The target is an acyl carrier protein from Micromonosporaceae, a member of the family of small proteins that hold growing acyl chains during biosynthesis. The site is mostly helical. It includes the acidic E3 and E14, a stretch running from T42 and R43 through M46, Q47 and Y48 into a loop, and R72 and S73 on a later helix.

Target sequence: MDEIEQMVRQVCAEALGRDDVGPTDDLVDAGLDSSLTIEVITRLQMQYGVDVLDEFFVEPTVAHLARAIQERSLPSTEG

The binder is an antibody Fv, which starts as: VH: EVQLLESGGGLVQPGGSLRLSCAASGFTFSKNSMNWVRQAPGKGLEWVSSISPSGSSTYYADSVKGRFTISRDNSKNTLYLQMNSLRAEDTAVYYCAGLDDESFSYVWGQGTTVTVSS VL: DIQMTQSPSSLSASVGDRVTITCRSSQRRRISVNWYQQKPGKAPKLLIFVTSNLQSGVPSRFRGSGSETDFTLTISGLQPEDSATYYCQQILIGYSTFGGGTKVEIK

The predicted pose of the binder on its target:
């Protein structure tokens, strides 16, 4: 699990009050309501600078959010 | 409660080296990215370097790349900046800054002054 | 490669005025900006995080907005203690950049 995925998992787990969140678990089914979702998205924006709310609505999983953050955060490959 | 305290600044000749430290307290240091930001006398803020929470990823402004090295020791809640091959244009107040994402805040230290002069 | 172009570089306004400071990013990404206030001899202080969220303890006369490349800090009802320099900061993994600053002076 890369560092971004670990952070996303940790933020979601803290919002849900659970330790058992897997990377492909449906976060809505796991208990993220609208206010918890905004909290999670805002914490990730503070850490990484990217807004992934749309990606959450497409697929509400730790793995999907982490991939979206990584893709939008990468500088040029020769960095 | 939340505090960042920089140290290690001073007067150094061009080509010299300094190591800055930043001691963190009052928040979970290891969960948050950390940054160095500098401000030359009478000038604006300039981002210098960032480090990921684990320390596995480091990033540098072009103006310091190859000369400065950021690092962290999460067991001591301390951020470092090793500055080598110093130039007159590196003269600035150096701030450490970091997230405390649980309180939705971005914390700054009071700065440490580096002067590079012959 | 990212630049944050902040304008104006300075402004002078009266108590009670509405002032607007802008930052434009050279990149088209869904990014966020922070806004900071800095008084002489002091470290910067966070006002607005993630574009539009007001930091705890900051007066509600400060408001942030924007998206993609254009971001705005608005002070509605300028007060004497708002005399300071204001900076935007673009946040992104791998680099972060500040705008050039806006010095706000009270007439």

Numbering runs sequentially along each chain rather than following an antibody scheme. Every structure and outcome here is a computed prediction, untested in the laboratory. Each design is made from, and compared with, the best so far, called the incumbent.

Problem: If we introduce heavy-chain D101->W, should we expect the binder to improve?

Solution: No, expect a decline. Heavy-chain D101 in CDR-H3 forms a salt bridge with target R43, and with tryptophan there the complex cannot be placed reliably. Losing the charge pair, adding a bulky ring, or both may be responsible. The starting design remains the incumbent.

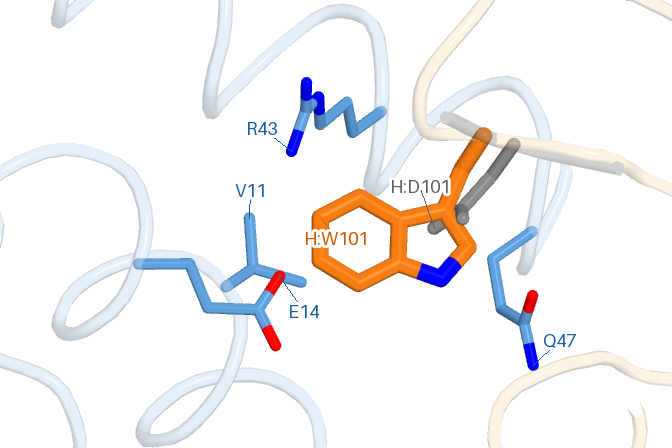
Heavy-chain D101->W near target E14, R43 and Q47, with the old side chain gray, the new one orange and target residues blue. The close-ups each come from a single predicted structure, whose polar contacts are dashed; the text goes by what most predictions agree on, which may be fewer bonds.

Problem: Would heavy-chain K31->H + S52->R hurt the binder's grip on the target?

Solution: Yes, predicted binding weakens sharply. In the incumbent, heavy-chain K31 in CDR-H1 pairs with target E14, and heavy-chain S52 in CDR-H2 hydrogen-bonds to target E3. Arginine might seem a natural partner for that glutamate, but no dependable arrangement emerges, and this design cannot separate the two substitutions. Both are dropped.

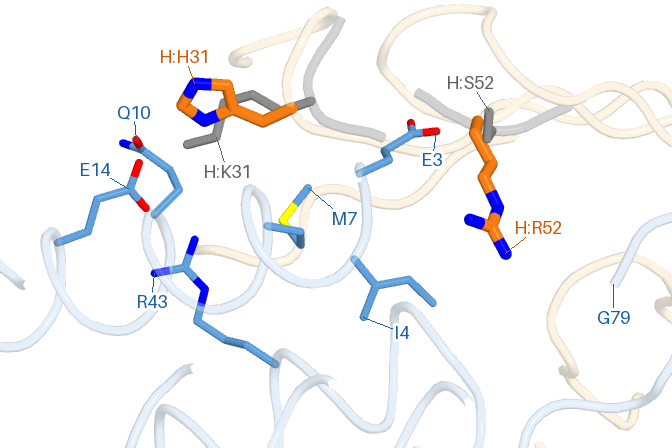
Heavy-chain K31->H + S52->R, with target E3, M7, Q10 and E14.

Problem: Is predicted binding gained or reduced with heavy-chain S54->T + light-chain R29->S?

Solution: Neither; it is about the same. At heavy-chain 54 in CDR-H2, threonine preserves serine's backbone and side-chain hydrogen bonds to target E3 and adds some packing. At light-chain 29 in CDR-L1, serine gives up arginine's hydrogen bonds to the backbone of target R72 and L74. Either both changes matter little or they cancel, and the incumbent stays.

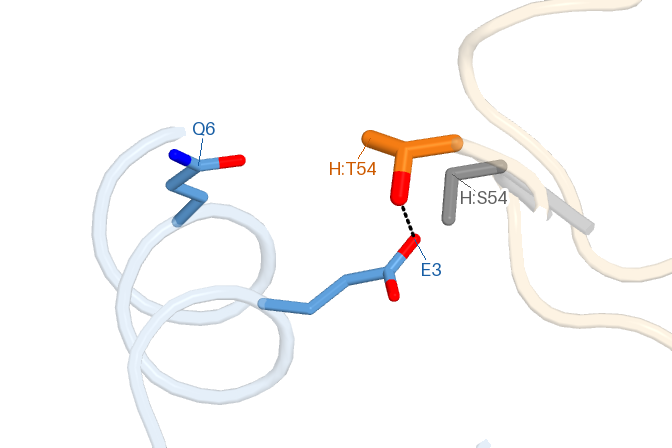
Heavy-chain S54->T beside target E3 and Q6.

Problem: How would you characterise the effect of light-chain F49->L on binding?

Solution: Unfavourable: predicted binding suffers. This framework position rests against target M46 with either side chain, so the contacts alone do not explain the decline. A broad aromatic ring may cover the methionine better than leucine can. Phenylalanine is retained.

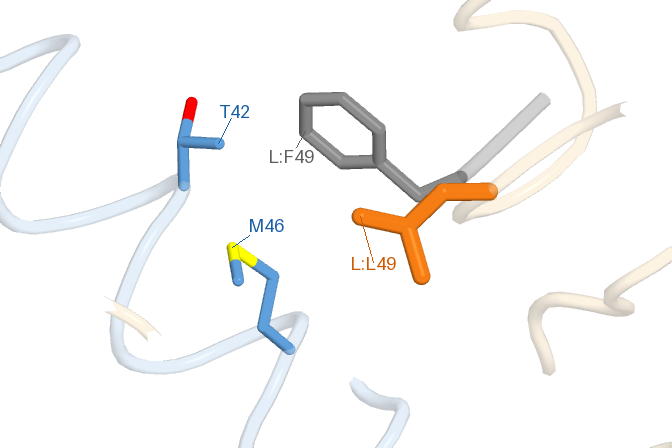
Light-chain F49->L beside target T42 and M46.

Problem: Does light-chain I93->V improve complementarity at the interface?

Solution: No, modelled binding is essentially unchanged. Light-chain I93 in CDR-L3 sits against target I4, Y48 and S73. The shorter valine loses I4 but makes a backbone hydrogen bond with target L74, while heavy-chain K65 picks up contact with target T77. These shifts may offset one another, and the incumbent stands.

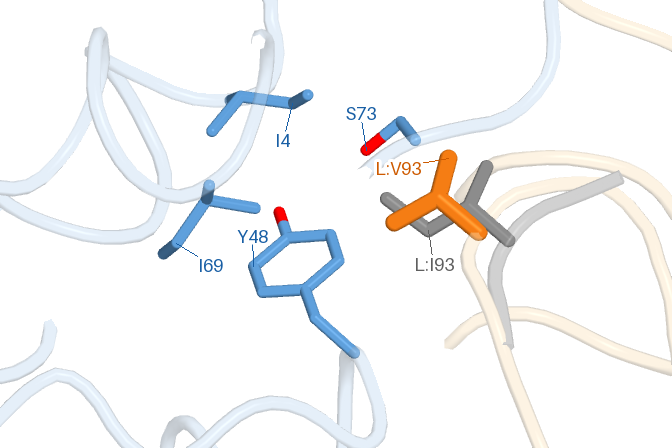
Light-chain I93->V among target I4, Y48, I69 and S73.

Problem: Should we expect improvement from heavy-chain S33->G + F104->Y together with light-chain F49->N + I93->L?

Solution: No, expect a decline. In the incumbent, heavy-chain S33 hydrogen-bonds to target Q47, heavy-chain F104 lies across target T42, R43 and M46, and light-chain F49 and I93 make the packing contacts just described. The variant's position on the target is uncertain. Making both neighbours of M46 more polar is a plausible cost, but no substitution is isolated, and none is kept.

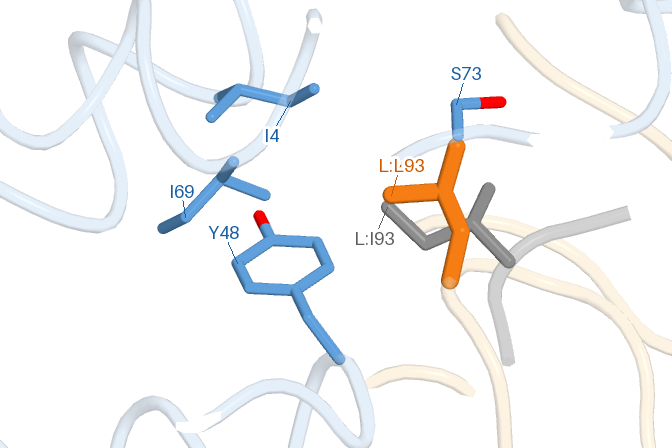
Light-chain I93->L with target I4, Y48, I69 and S73.

Problem: Would heavy-chain L99->D loosen the binder's hold?

Solution: Yes, it is predicted to weaken binding. Heavy-chain L99 in CDR-H3 packs against target M46 and Q47. Aspartate still touches M46 and trades the Q47 packing for a hydrogen bond to its backbone. That bond probably does not repay the cost of stripping water from a charge beside a methionine. Leucine stays.

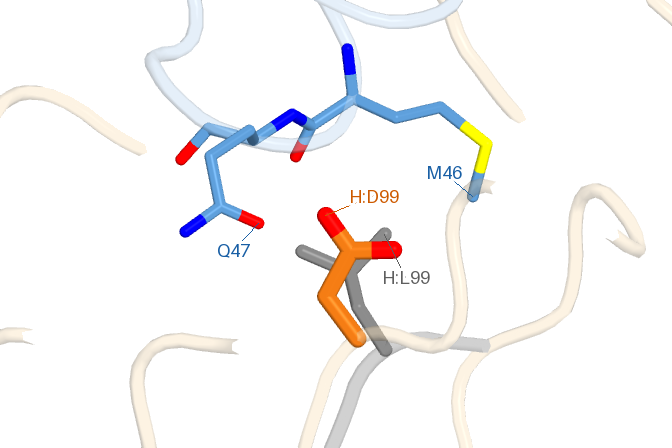
Heavy-chain L99->D beside target M46 and Q47.

Problem: Is binding gained or reduced with heavy-chain P53->D + D101->N?

Solution: Greatly reduced, in the prediction, and the complex no longer settles into a trustworthy arrangement. Heavy-chain P53 in CDR-H2 only grazes target E3, M7 and Q47, but aspartate there would bring negative charge near E3. Asparagine at heavy-chain 101 keeps aspartate's size while losing the charge that pairs with target R43. Either could contribute, and both are discarded.

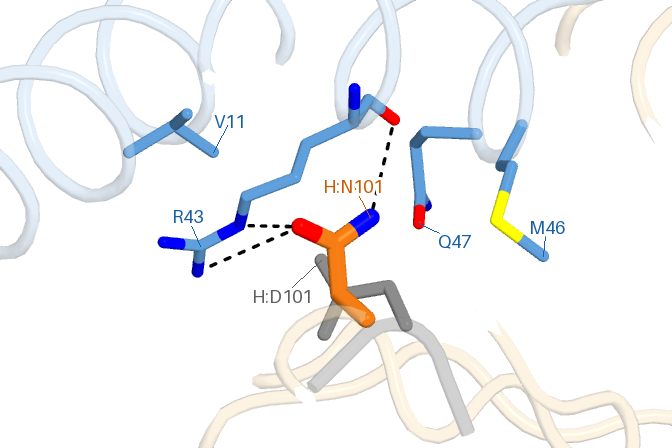
Heavy-chain D101->N near target R43, M46 and Q47.

Problem: What effect does light-chain R30->H + I93->N have on binding?

Solution: A favourable one: predicted binding improves. Light-chain R30 in CDR-L1 forms salt bridges with target D54 and E55 but also sits close to the like charge of target R72. Histidine instead packs against R72 and makes a backbone hydrogen bond with target D51. Light-chain N93 keeps contact with target S73 and exchanges packing on I4 and Y48 for a backbone bond to Y48. Relieved repulsion and backbone pairing may outweigh the lost salt bridges, though the credit cannot be divided. This becomes the incumbent.

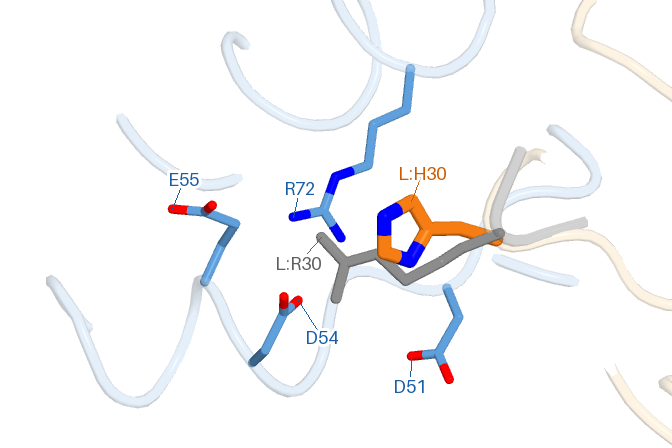
Light-chain R30->H with target D51, D54, E55 and R72.

Problem: Does heavy-chain S52->F make a better fit with the target?

Solution: No, predicted binding stays about level. Serine's hydrogen bond to target E3 gives way to ring packing against target E3 and Y48. Heavy-chain S57 now bonds to E3, and light-chain Q27 touches target P75 and S76. The trade appears even, so the incumbent is unchanged.

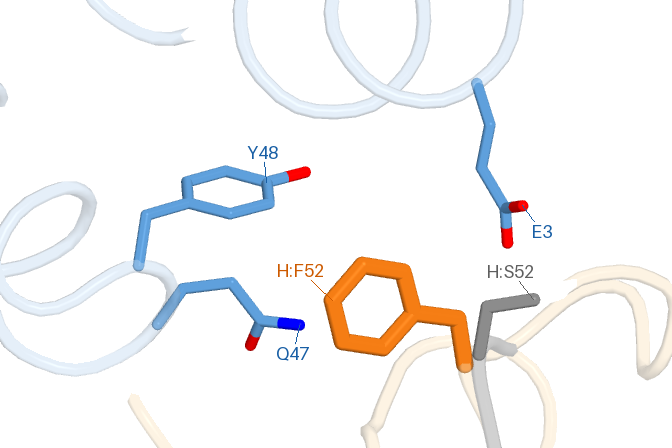
Heavy-chain S52->F beside target E3, Q47 and Y48.

Problem: If we introduce heavy-chain K31->L + S52->K + S56->W + D101->W, should we expect improvement?

Solution: No, expect a steep decline, with no reliable model of the complex. The substitutions remove the side chains that form salt bridges with target E14 and R43, along with two CDR-H2 serines that bond to target E3. Heavy-chain D101->W is unfavourable even alone, but the others' shares are unknown. None is carried forward.

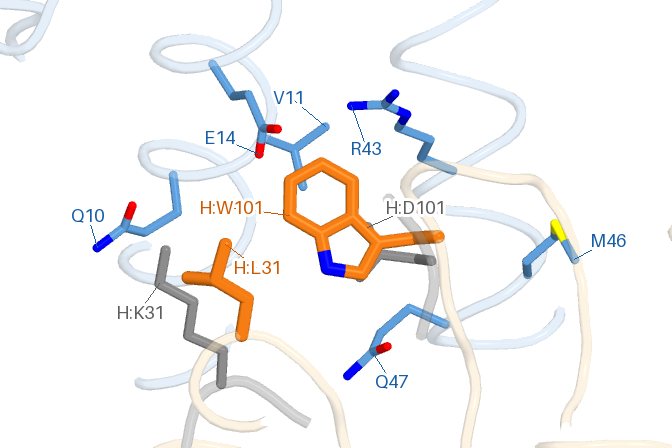
Heavy-chain D101->W + K31->L, with target Q10, E14, R43 and Q47.

Problem: Would heavy-chain S52->F + L99->P + E102->Y together with light-chain N93->L hurt the binder's grip?

Solution: No, it is predicted to improve it. Heavy-chain E102 in CDR-H3 lies near the like charge of target E14, whereas neutral tyrosine packs against E14 and keeps contact with target R43. Light-chain L93 restores packing on target I4 and Y48 while retaining the S73 contact and the backbone bond to Y48. Heavy-chain F52 again meets target E3 and Y48, and heavy-chain P99 keeps target Q47 but loses M46. Elsewhere, heavy-chain N32 gains a hydrogen bond to Q47 and light-chain I91 reaches Y48.

Since heavy-chain S52->F alone is neutral, the gain probably involves the other substitutions, perhaps through less repulsion and fuller cover of Y48. All four enter the new incumbent.

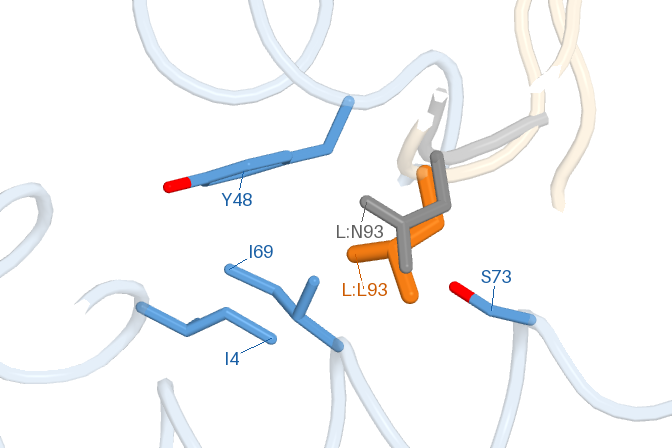
Light-chain N93->L among target I4, Y48, I69 and S73.

Problem: Is binding gained or reduced with heavy-chain S54->T + S105->A together with light-chain R29->H + I91->N?

Solution: Predicted binding is much reduced, and the binder's placement becomes uncertain. In this incumbent, heavy-chain S54 bonds to target E3, heavy-chain S105 merely brushes target M46, light-chain R29 pairs with target E78, and light-chain I91 packs against target Y48 and G49. An earlier design tolerates both threonine at 54 and the loss of arginine at 29, which casts some suspicion on the polar replacement for I91 without proving it responsible. The incumbent stays.

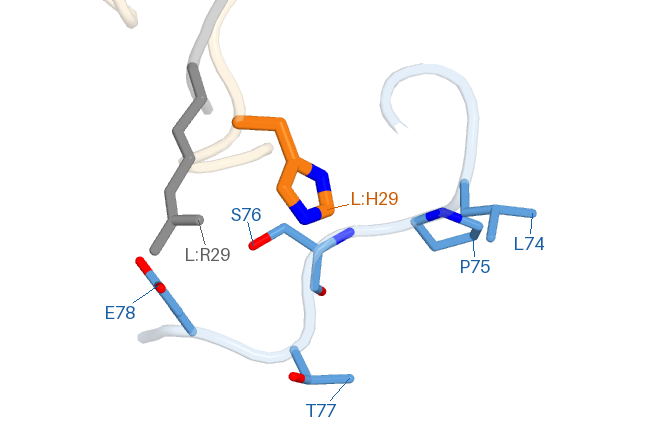
Light-chain R29->H, with the variant laid onto the earlier design's pose, near target L74 through E78.

Problem: How would you characterise the effect of heavy-chain S33->I?

Solution: Favourable: binding is predicted to improve. By this stage heavy-chain S33 in CDR-H1 has only marginal contact with target Q47. Isoleucine packs against target Q47 and Y48 and makes a backbone hydrogen bond to Q47, while heavy-chain P99 gains contact with target M46. The branched nonpolar side chain seems to fill space that serine leaves open. As the only substitution it earns the credit, and the design becomes the incumbent.

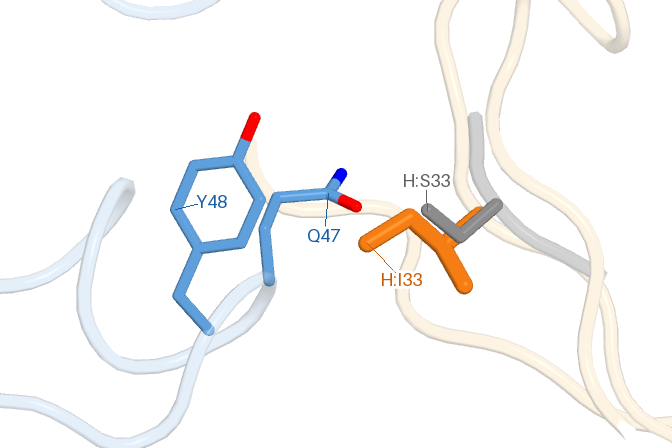
Heavy-chain S33->I beside target Q47 and Y48.

Problem: Does heavy-chain K31->H improve complementarity with the target?

Solution: No, modelled binding hardly moves. Lysine packs on target Q10 and pairs with target E14, whereas histidine rests against target M7. Light-chain H30 also loses a hydrogen bond to target R72. The E14 salt bridge thus looks dispensable in this setting, but the incumbent keeps its lysine.

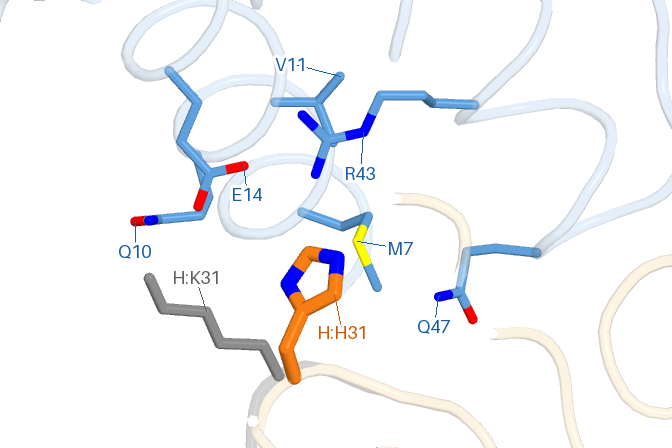
Heavy-chain K31->H with target M7, Q10 and E14.

Problem: Should we expect improvement from heavy-chain K31->N + P99->L together with light-chain R29->S + L93->R?

Solution: No, expect a large decline. Heavy-chain N31 keeps target Q10 but loses the E14 salt bridge, heavy-chain L99 covers target M46 and Q47 as proline does, and light-chain S29 loses a faint contact with target R72. Light-chain R93 keeps target I4 and the Y48 backbone bond, but trades packing on Y48 and S73 for hydrogen bonds to S73 and the Q70 backbone. Contacts also vanish elsewhere: heavy-chain I33's bond to target Q47, heavy-chain Y102's packing on E14, and light-chain H30's bond to R72. A long charged side chain in the largely nonpolar spot at 93 may unsettle the interface, but that substitution is not isolated. The incumbent holds.

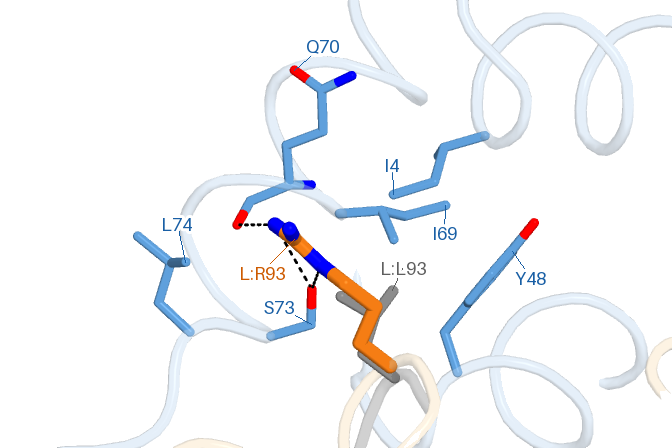
Light-chain L93->R among target I4, Y48, Q70 and S73.

The best design overall is therefore the one completed by heavy-chain S33->I. It carries heavy-chain S33->I + S52->F + L99->P + E102->Y and light-chain R30->H + I93->L. Its interface is modelled with confidence, and its predicted binding is far better than the starting design's.

Final sequence: VH: EVQLLESGGGLVQPGGSLRLSCAASGFTFSKNIMNWVRQAPGKGLEWVSSIFPSGSSTYYADSVKGRFTISRDNSKNTLYLQMNSLRAEDTAVYYCAGPDDYSFSYVWGQGTTVTVSS VL: DIQMTQSPSSLSASVGDRVTITCRSSQRRHISVNWYQQKPGKAPKLLIFVTSNLQSGVPSRFRGSGSETDFTLTISGLQPEDSATYYCQQILLGYSTFGGGTKVEIK

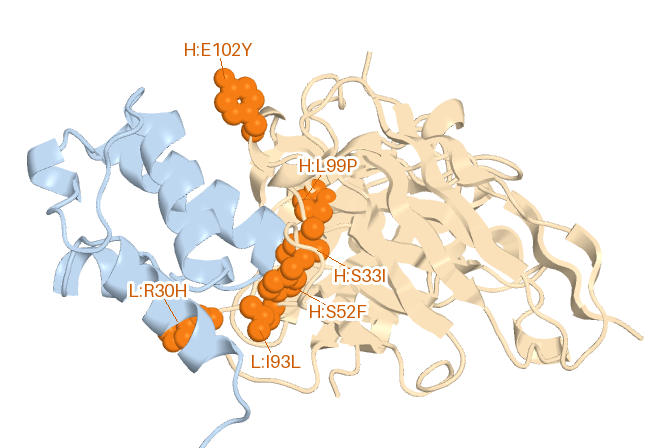
The whole final complex, with the target pale blue, the binder pale orange and side chains that differ from the start as orange spheres.

Against this target, the predictions favour close, mostly nonpolar packing around M46, Q47 and Y48. Target M46 is covered by heavy-chain F104, light-chain F49, where a ring does better than leucine, and an uncharged heavy-chain 99. Target Q47 and Y48 suit isoleucine at heavy-chain 33, the only substitution shown to help by itself. Light-chain I91 and L93 and heavy-chain F52 complete the cover of Y48, although position 93 accepts several uncharged side chains and the ring at 52 is neutral alone.

Among polar contacts, the predictions favour keeping aspartate at heavy-chain 101 opposite target R43 and a small hydroxyl side chain at heavy-chain 54 beside target E3. The improved designs also replace like charges with rings, tyrosine at heavy-chain 102 near target E14 and histidine at light-chain 30 near target R72, though each comes with other substitutions. Salt bridges from heavy-chain 31 and light-chain 30 appear optional.

The predictions argue against tryptophan at heavy-chain 101, aspartate at heavy-chain 99 and a smaller side chain at light-chain 49. More tentatively, since they appear only in combinations, they disfavour positive charges at heavy-chain 52 or light-chain 93 and a polar side chain at light-chain 91.